# Nanobody variants against a bacterial ASCH domain-containing protein

Target, an ASCH domain-containing protein: MQILHLTVKKKWFDMISSGEKTEEYREMKPYWRRRLDDLGTEYDAVKFRNGYRHDAPTVTVKLEGVFVGVGRKEWGAPNERVYILRLGEIYGASNKQAH

Starting nanobody (both chains numbered sequentially): QVQLAESGGGLVQPGGSLRLSCSASGGTKFINAMGWYRQAPGKQRELVASIDFFNGDETNYADSVKGRFTISRDNVEKRVYLEMNNLKPEDTAVYYCNAIRIITQYWGQGTQVTVSS

Computed backbone of the complex, before any changes:
Amino acid sequence: MQILHLTVKKKWFDMISSGEKTEEYREMKPYWRRRLDDLGTEYDAVKFRNGYRHDAPTVTVKLEGVFVGVGRKEWGAPNERVYILRLGEIYGASNKQAH
Amino acid sequence: QVQLAESGGGLVQPGGSLRLSCSASGGTKFINAMGWYRQAPGKQRELVASIDFFNGDETNYADSVKGRFTISRDNVEKRVYLEMNNLKPEDTAVYYCNAIRIITQYWGQGTQVTVSS
Repeated sequence: MQILHLTVKKKWFDMISSGEKTEEYREMKPYWRRRLDDLGTEYDAVKFRNGYRHDAPTVTVKLEGVFVGVGRKEWGAPNERVYILRLGEIYGASNKQAH
Repeated sequence: QVQLAESGGGLVQPGGSLRLSCSASGGTKFINAMGWYRQAPGKQRELVASIDFFNGDETNYADSVKGRFTISRDNVEKRVYLEMNNLKPEDTAVYYCNAIRIITQYWGQGTQVTVSS
């Protein structure tokens, strides 16, 4: 299984974890073009992290497809063409949260 | 890495019909669109028909083939068909399958279509 690892802010993490937000966006710059397209990696899932700590919460979601287009502003898309990661089934979550 | 295999070309008389098929393999998950281009000797390669998997299978056709050609897809596999009806001598060309993986284009080897009496 090929897993793409992404870090997102709490707002987007929570919406992805609930299944409300079913798309994630990345700008069409050389870094993302290389990772998503040029290297030809067939990612099966995205593992989202809420923050950069080693124990940050995570959720792993099926990656249904990668497209190019204009995303939804309410889900954090900029007003430009972006890579759209279409999300599917939630495989699992890690809630290693300090109280 | 994406590999395209065309079939269905041949020789037909004017007014005849042909059905082209193209199968994609080798990293097909993120193929967003497929289509057909053609190139006659001494001419530039031109779009014939395309289907956009991202936007509900939206199709696009060259004006010269509208009403005569139909692009379609398999529901499960990354495979497209071109139904060519009422063929004319000016449709004679090498037909190339095209696929777009995210933004990268891939091309088949081409299949010859010849419309002649």

All structures and binding effects here were computational predictions, with no experimental measurements behind them.

## 1. Asn32→Tyr

Binder Asn32, in CDR1, hydrogen-bonded to the backbone of target Val66 and lay against Phe67. Versus the starting design, the first reference, the Tyr variant was predicted to be the weaker binder. It gave no reliable pose, but a bulky ring probably could not replace a small amide beside this strand.

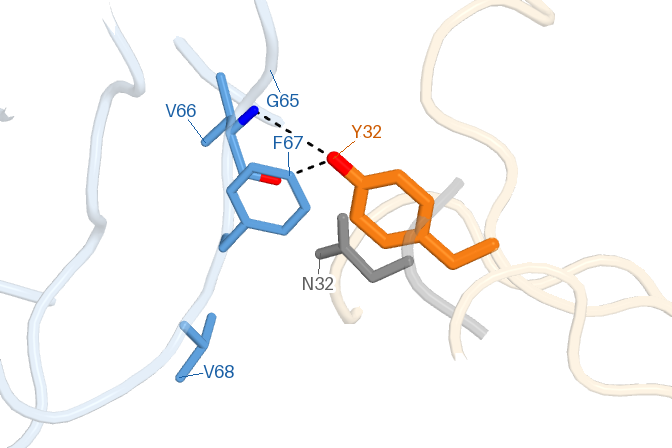
Asn32→Tyr near target Val66 and Phe67, with the old side chain gray, the new one orange and the target's residues blue. Each close-up shows one of several predicted models, with close polar atoms joined by dashes; the text follows the consensus of the predictions, so the two can differ.

## 2. Arg101→Val

Binder Arg101, in CDR3, formed salt bridges with target Asp37 and Glu42, touched Gly40 and hydrogen-bonded to the backbones of Leu36, Asp37 and Thr41. The computed call on Val was worse. Its placement was uncertain, though a short hydrocarbon offers this acidic patch neither charge nor hydrogen bonds.

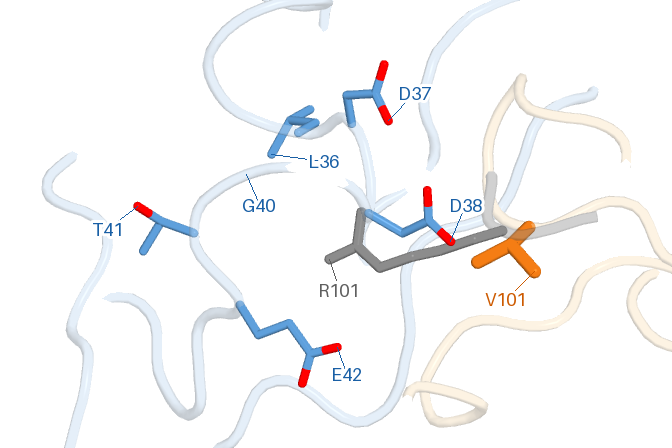
Arg101→Val near target Asp37 and Glu42.

## 3. Phe30→His

Binder Phe30, in CDR1, rested on target Leu63, Gly65 and Val66. With His in place, predicted binding fell. No dependable complex emerged; the smaller, more polar ring may have covered this nonpolar surface poorly.

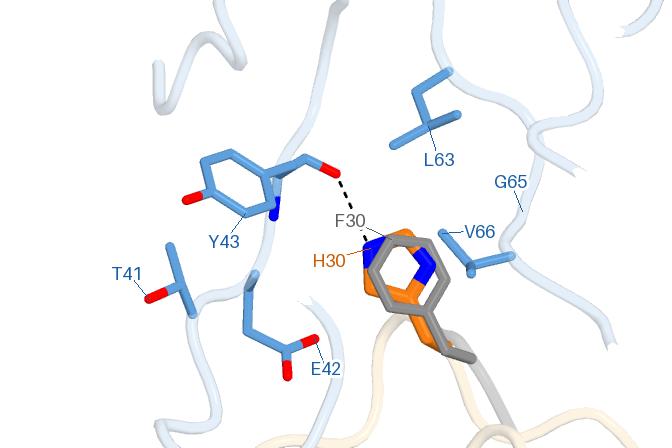
Phe30→His near target Leu63, Gly65 and Val66.

## 4. Lys29→Asn

Binder Lys29, in CDR1, hydrogen-bonded through its backbone to target Glu42 and through its side chain to the backbones of Tyr43 and Leu63. Relative to the reference, Asn made the modelled interaction weaker. The pose was unresolved, but Asn plausibly lacked the reach and charge to engage those carbonyls.

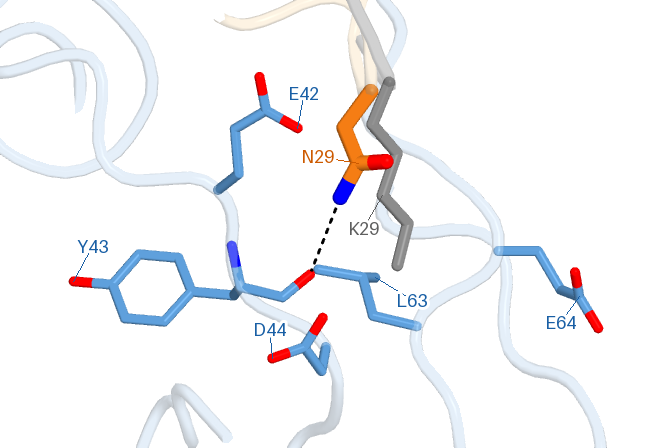
Lys29→Asn near target Glu42, Tyr43 and Leu63.

## 5. Phe54→Tyr + Arg101→Asp + Ile102→Val

Binder Phe54, in CDR2, contacted target Phe67 and Arg86. Arg101 paired with target Asp37 and Glu42, while Ile102 sat against Leu36, Asp37, Val66 and Tyr83. This variant was predicted to be a far weaker binder, and it had no trustworthy pose. Placing Asp among acids was a likely liability, although the swaps were not separated.

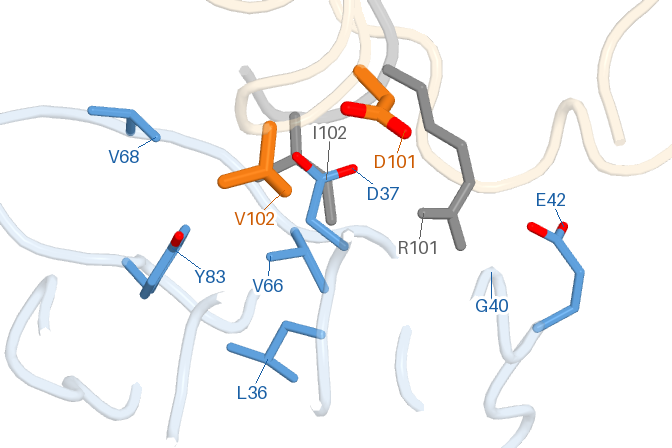
Arg101→Asp and Ile102→Val, laid onto the reference pose, near target Asp37, Glu42 and Val66.

## 6. Arg101→Ser

This swap again replaced the binder arginine that bridged target Asp37 and Glu42. The computed call was worse, with no settled pose. Ser fared like Val, suggesting that a small polar group could not stand in for a long, positive one.

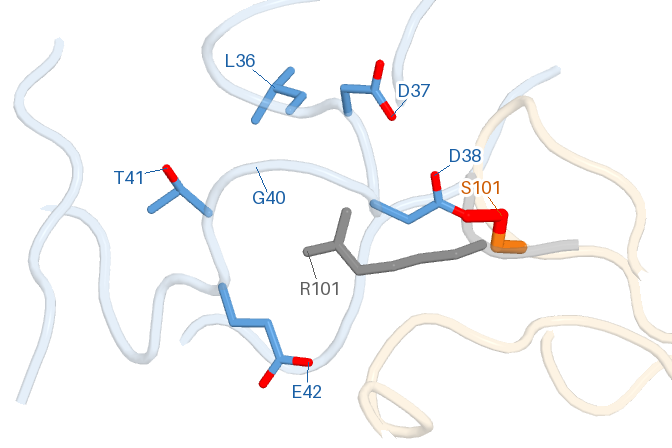
Arg101→Ser near target Asp37, Gly40 and Glu42.

## 7. Ile102→Leu

Binder Ile102, in CDR3, nestled against target Leu36, Asp37, Val66 and Tyr83. With Leu in place, predicted binding rose sharply, and this variant became the reference.

Leu kept those partners and also reached target Phe67 and Val68. Elsewhere, binder Asn32 gained a hydrogen bond to the target's Val68 backbone, Lys29 met target Glu64, and Phe30 met target Glu42. Moving the branch one carbon outward apparently suited this largely hydrophobic site and helped seat CDR1.

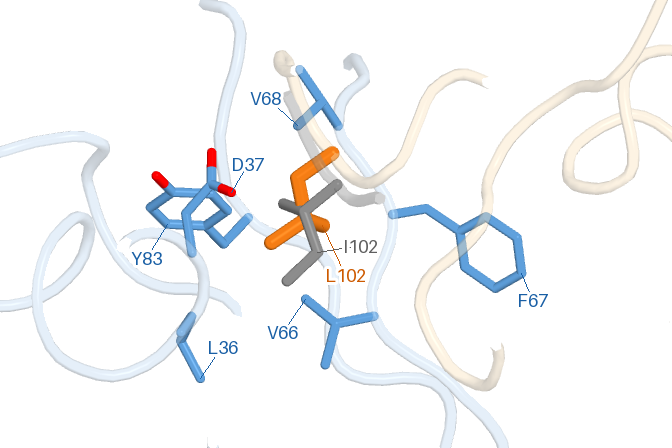
Ile102→Leu near target Val66, Phe67, Val68 and Tyr83.

## 8. Lys29→Gly + Phe54→Ile + Ile103→Gln

Binder Lys29 engaged target Glu42, Tyr43, Leu63 and Glu64. Phe54 contacted target Phe67, Ile84 and Arg86, and Ile103, in CDR3, touched Arg33 and Val68. Together, the swaps made the modelled interaction much weaker and left the pose uncertain. Losing the lysine fitted the Lys29→Asn result, but the other swaps could have contributed.

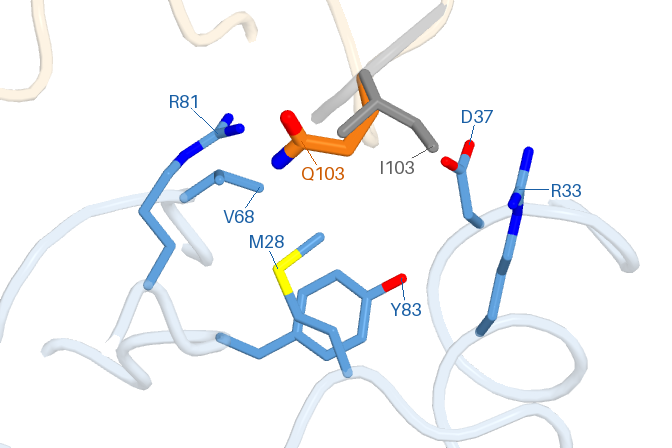
Ile103→Gln, laid onto the reference pose, near target Arg33 and Val68.

## 9. Asn32→Gln

Binder Asn32 now hydrogen-bonded to the backbones of target Val66 and Val68 beside Phe67. The Gln variant was predicted to be a far weaker binder than the reference.

Gln kept the Phe67 and Val68 contacts but lost the Val66 bond. Binder Lys29 traded its contact with target Glu64 for a salt bridge to Asp44, and binder Thr104 lost a hydrogen bond to target Asp37. Taken with the Tyr result, this suggested little room for anything longer than Asn.

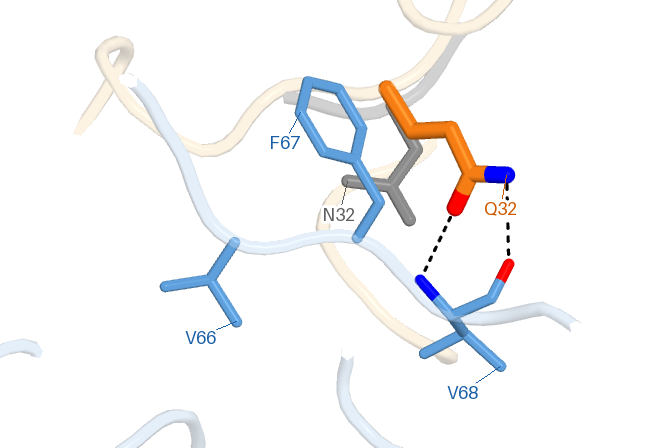
Asn32→Gln near target Val66, Phe67 and Val68.

## 10. Ile103→Glu

Binder Ile103 leaned on target Arg33 and Val68. The computed call on Glu was no real difference, and the reference stayed. Glu formed a salt bridge with target Arg33, touched Met28 and made a backbone hydrogen bond to Asp37. Its charge also sat near Asp37 and the Val68 contact was gone, so gains and losses may have cancelled.

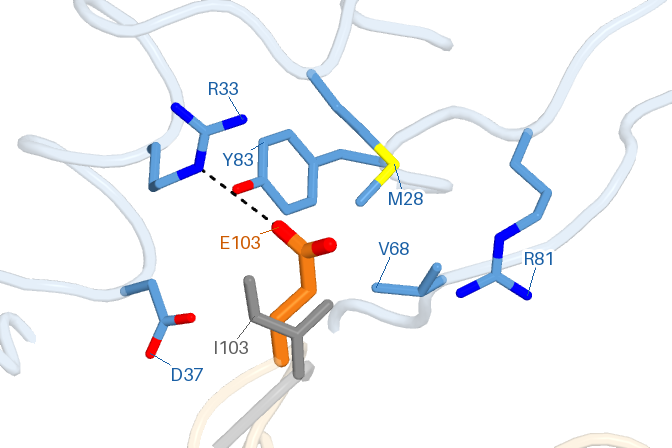
Ile103→Glu near target Met28, Arg33 and Asp37.

## 11. Ile103→Leu

The same binder isoleucine, against target Arg33 and Val68, was exchanged for its isomer. With Leu in place, predicted binding stayed about level, and the swap was not kept. Leu retained both partners, adding target Met28 and a backbone hydrogen bond to Asp37. The extra contacts brought no evident benefit, and the position seemed tolerant.

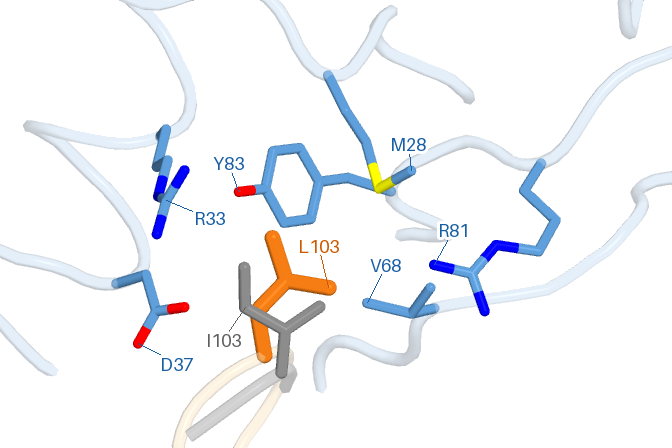
Ile103→Leu near target Met28, Arg33 and Val68.

## 12. Phe30→Tyr + Ala33→Ser + Phe54→Leu

Binder Phe30 lay on target Glu42, Leu63, Gly65 and Val66, while Ala33, in CDR1, had no lasting contact. Phe54 touched target Phe67, Ile84 and Arg86, hydrogen-bonding to the last through its backbone. The swaps made the modelled interaction stronger, and all were carried into the new reference.

Tyr30 gave up target Leu63 but hydrogen-bonded to the Tyr43 backbone. Ser33 still had no steady partner, and Leu54 kept the Phe67 contact and the Arg86 bond. Binder Lys29 gained a salt bridge to target Asp44, and binder Phe53 a backbone bond to Arg86. Meanwhile, Arg101 lost its bonds to the target's Leu36 and Asp37 backbones, and Leu102 left Leu36. The tyrosine hydroxyl may have helped, but no swap was isolated.

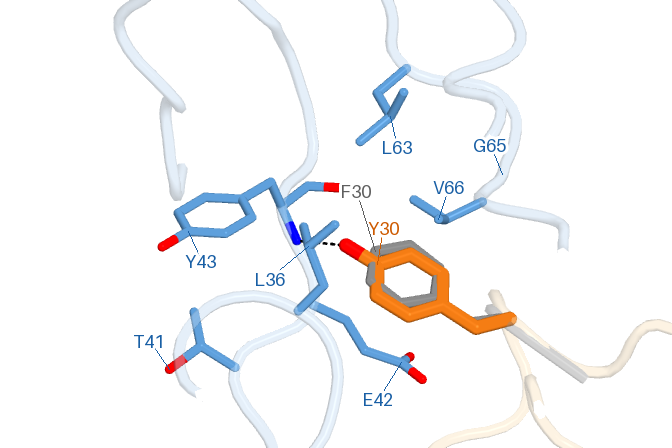
Phe30→Tyr near target Glu42, Tyr43 and Val66.

## 13. Leu54→Pro

Binder Leu54 touched target Phe67 and made a backbone hydrogen bond to Arg86. Versus the reference, the Pro variant was predicted to be the weaker binder.

Pro kept both interactions, and binder Arg101 and Leu102 regained target Leu36. However, binder Phe53 lost its bond to target Arg86, and Ile103 came away from target Val68. The rigid ring may have distorted CDR2.

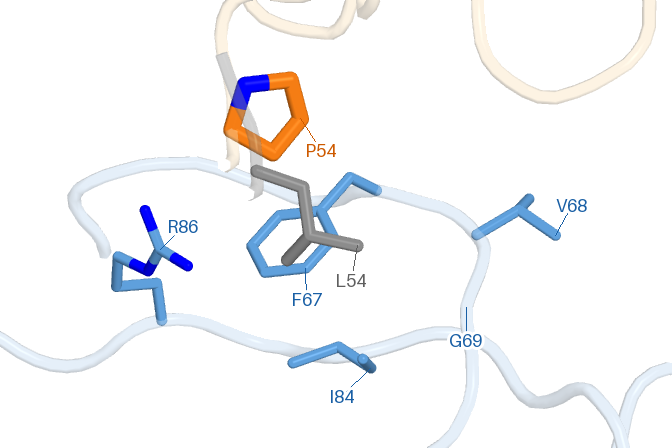
Leu54→Pro near target Phe67 and Arg86.

## 14. Lys29→Glu + Phe53→Tyr + Arg101→Trp

Binder Lys29 formed a salt bridge with target Asp44 alongside its hydrogen bonds. Phe53, in CDR2, bonded through its backbone to target Arg86, and Arg101 paired with Asp37 and Glu42. The computed call was far worse, with no credible pose. Reversing one positive charge and removing another against an acidic surface was the likely cause, though individual effects remained unknown.

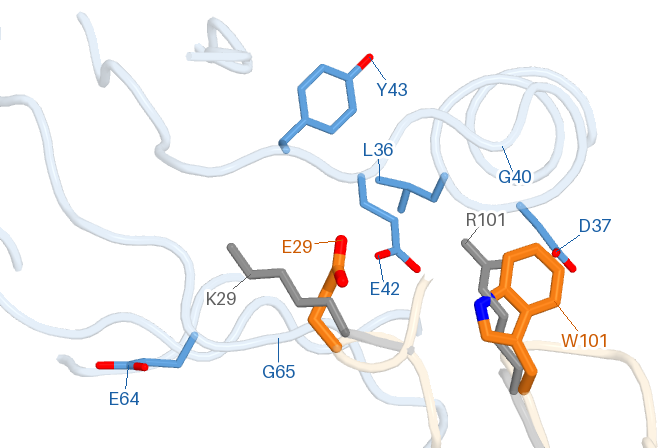
Lys29→Glu and Arg101→Trp, laid onto the reference pose, near target Asp37, Glu42 and Glu64.

## 15. Asn55→Arg

Binder Asn55, in CDR2, had no persistent contact with the target. With Arg in place, predicted binding rose, and this variant became the reference.

Arg formed a salt bridge with target Glu23, hydrogen-bonded to the Val70 backbone and lay against Arg72. Its long reach apparently extended the interface enough to outweigh the like charge on Arg72 and binder Leu102's lost contact with target Tyr83.

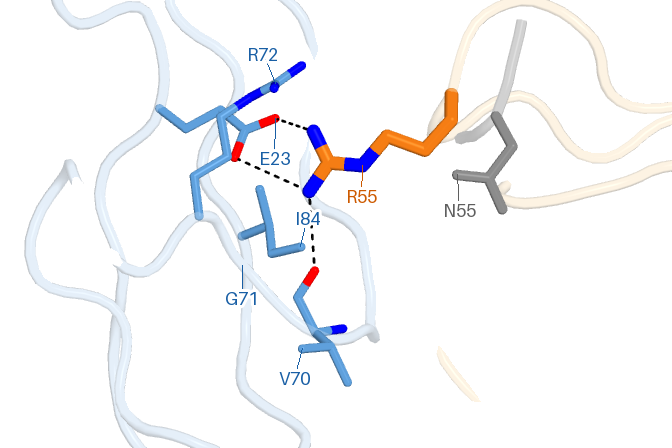
Asn55→Arg near target Glu23, Val70 and Arg72.

## 16. Tyr30→Gly

Binder Tyr30 covered target Glu42, Gly65 and Val66 and hydrogen-bonded to the Tyr43 backbone. Relative to the reference, Gly made the modelled interaction much weaker. It only grazed Val66, and binder Lys29 lost touch with target Glu64. Removing the ring probably left a gap and loosened CDR1.

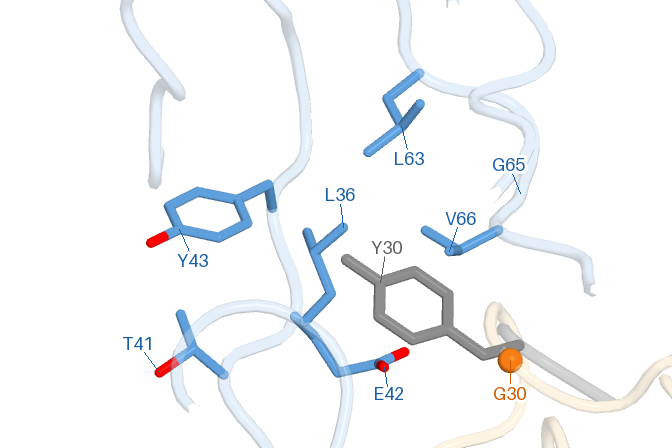
Tyr30→Gly near target Glu42, Tyr43 and Val66.

## What the predictions favored

The best design was variant 15, carrying Phe30→Tyr + Ala33→Ser + Phe54→Leu + Asn55→Arg + Ile102→Leu. Its interface was modelled with confidence, and it was predicted to bind far better than the starting nanobody.

Final sequence: QVQLAESGGGLVQPGGSLRLSCSASGGTKYINSMGWYRQAPGKQRELVASIDFLRGDETNYADSVKGRFTISRDNVEKRVYLEMNNLKPEDTAVYYCNAIRLITQYWGQGTQVTVSS

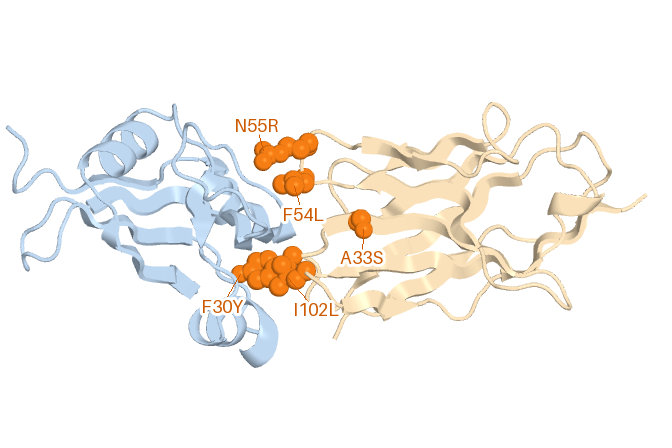
The final complex, with the target pale blue, the binder pale orange and side chains that differ from the start as orange spheres.

The predictions favored a close fit along the target's Gly65–Val68 strand. That meant a large aromatic ring at binder position 30, a compact Asn at 32 to hydrogen-bond with the target backbone, and Leu at 102 against Val66, Phe67 and Val68. Binder Phe53 and Leu54 added hydrophobic contact with target Phe67 and backbone bonds to Arg86.

Around that core, the models preferred long, positive side chains facing the target's acids: Lys29 toward Asp44 and nearby carbonyls, Arg101 toward Asp37 and Glu42, and Arg55 toward Glu23. Binder position 103 accepted Ile, Leu or Glu about equally, and Ser33 had no demonstrated role.

The predictions argued against short, uncharged replacements at binder positions 29 and 101, longer side chains at 32, His or Gly at 30, and Pro at 54. Acids at 29 or 101 also looked unfavorable, although they appeared only alongside other swaps.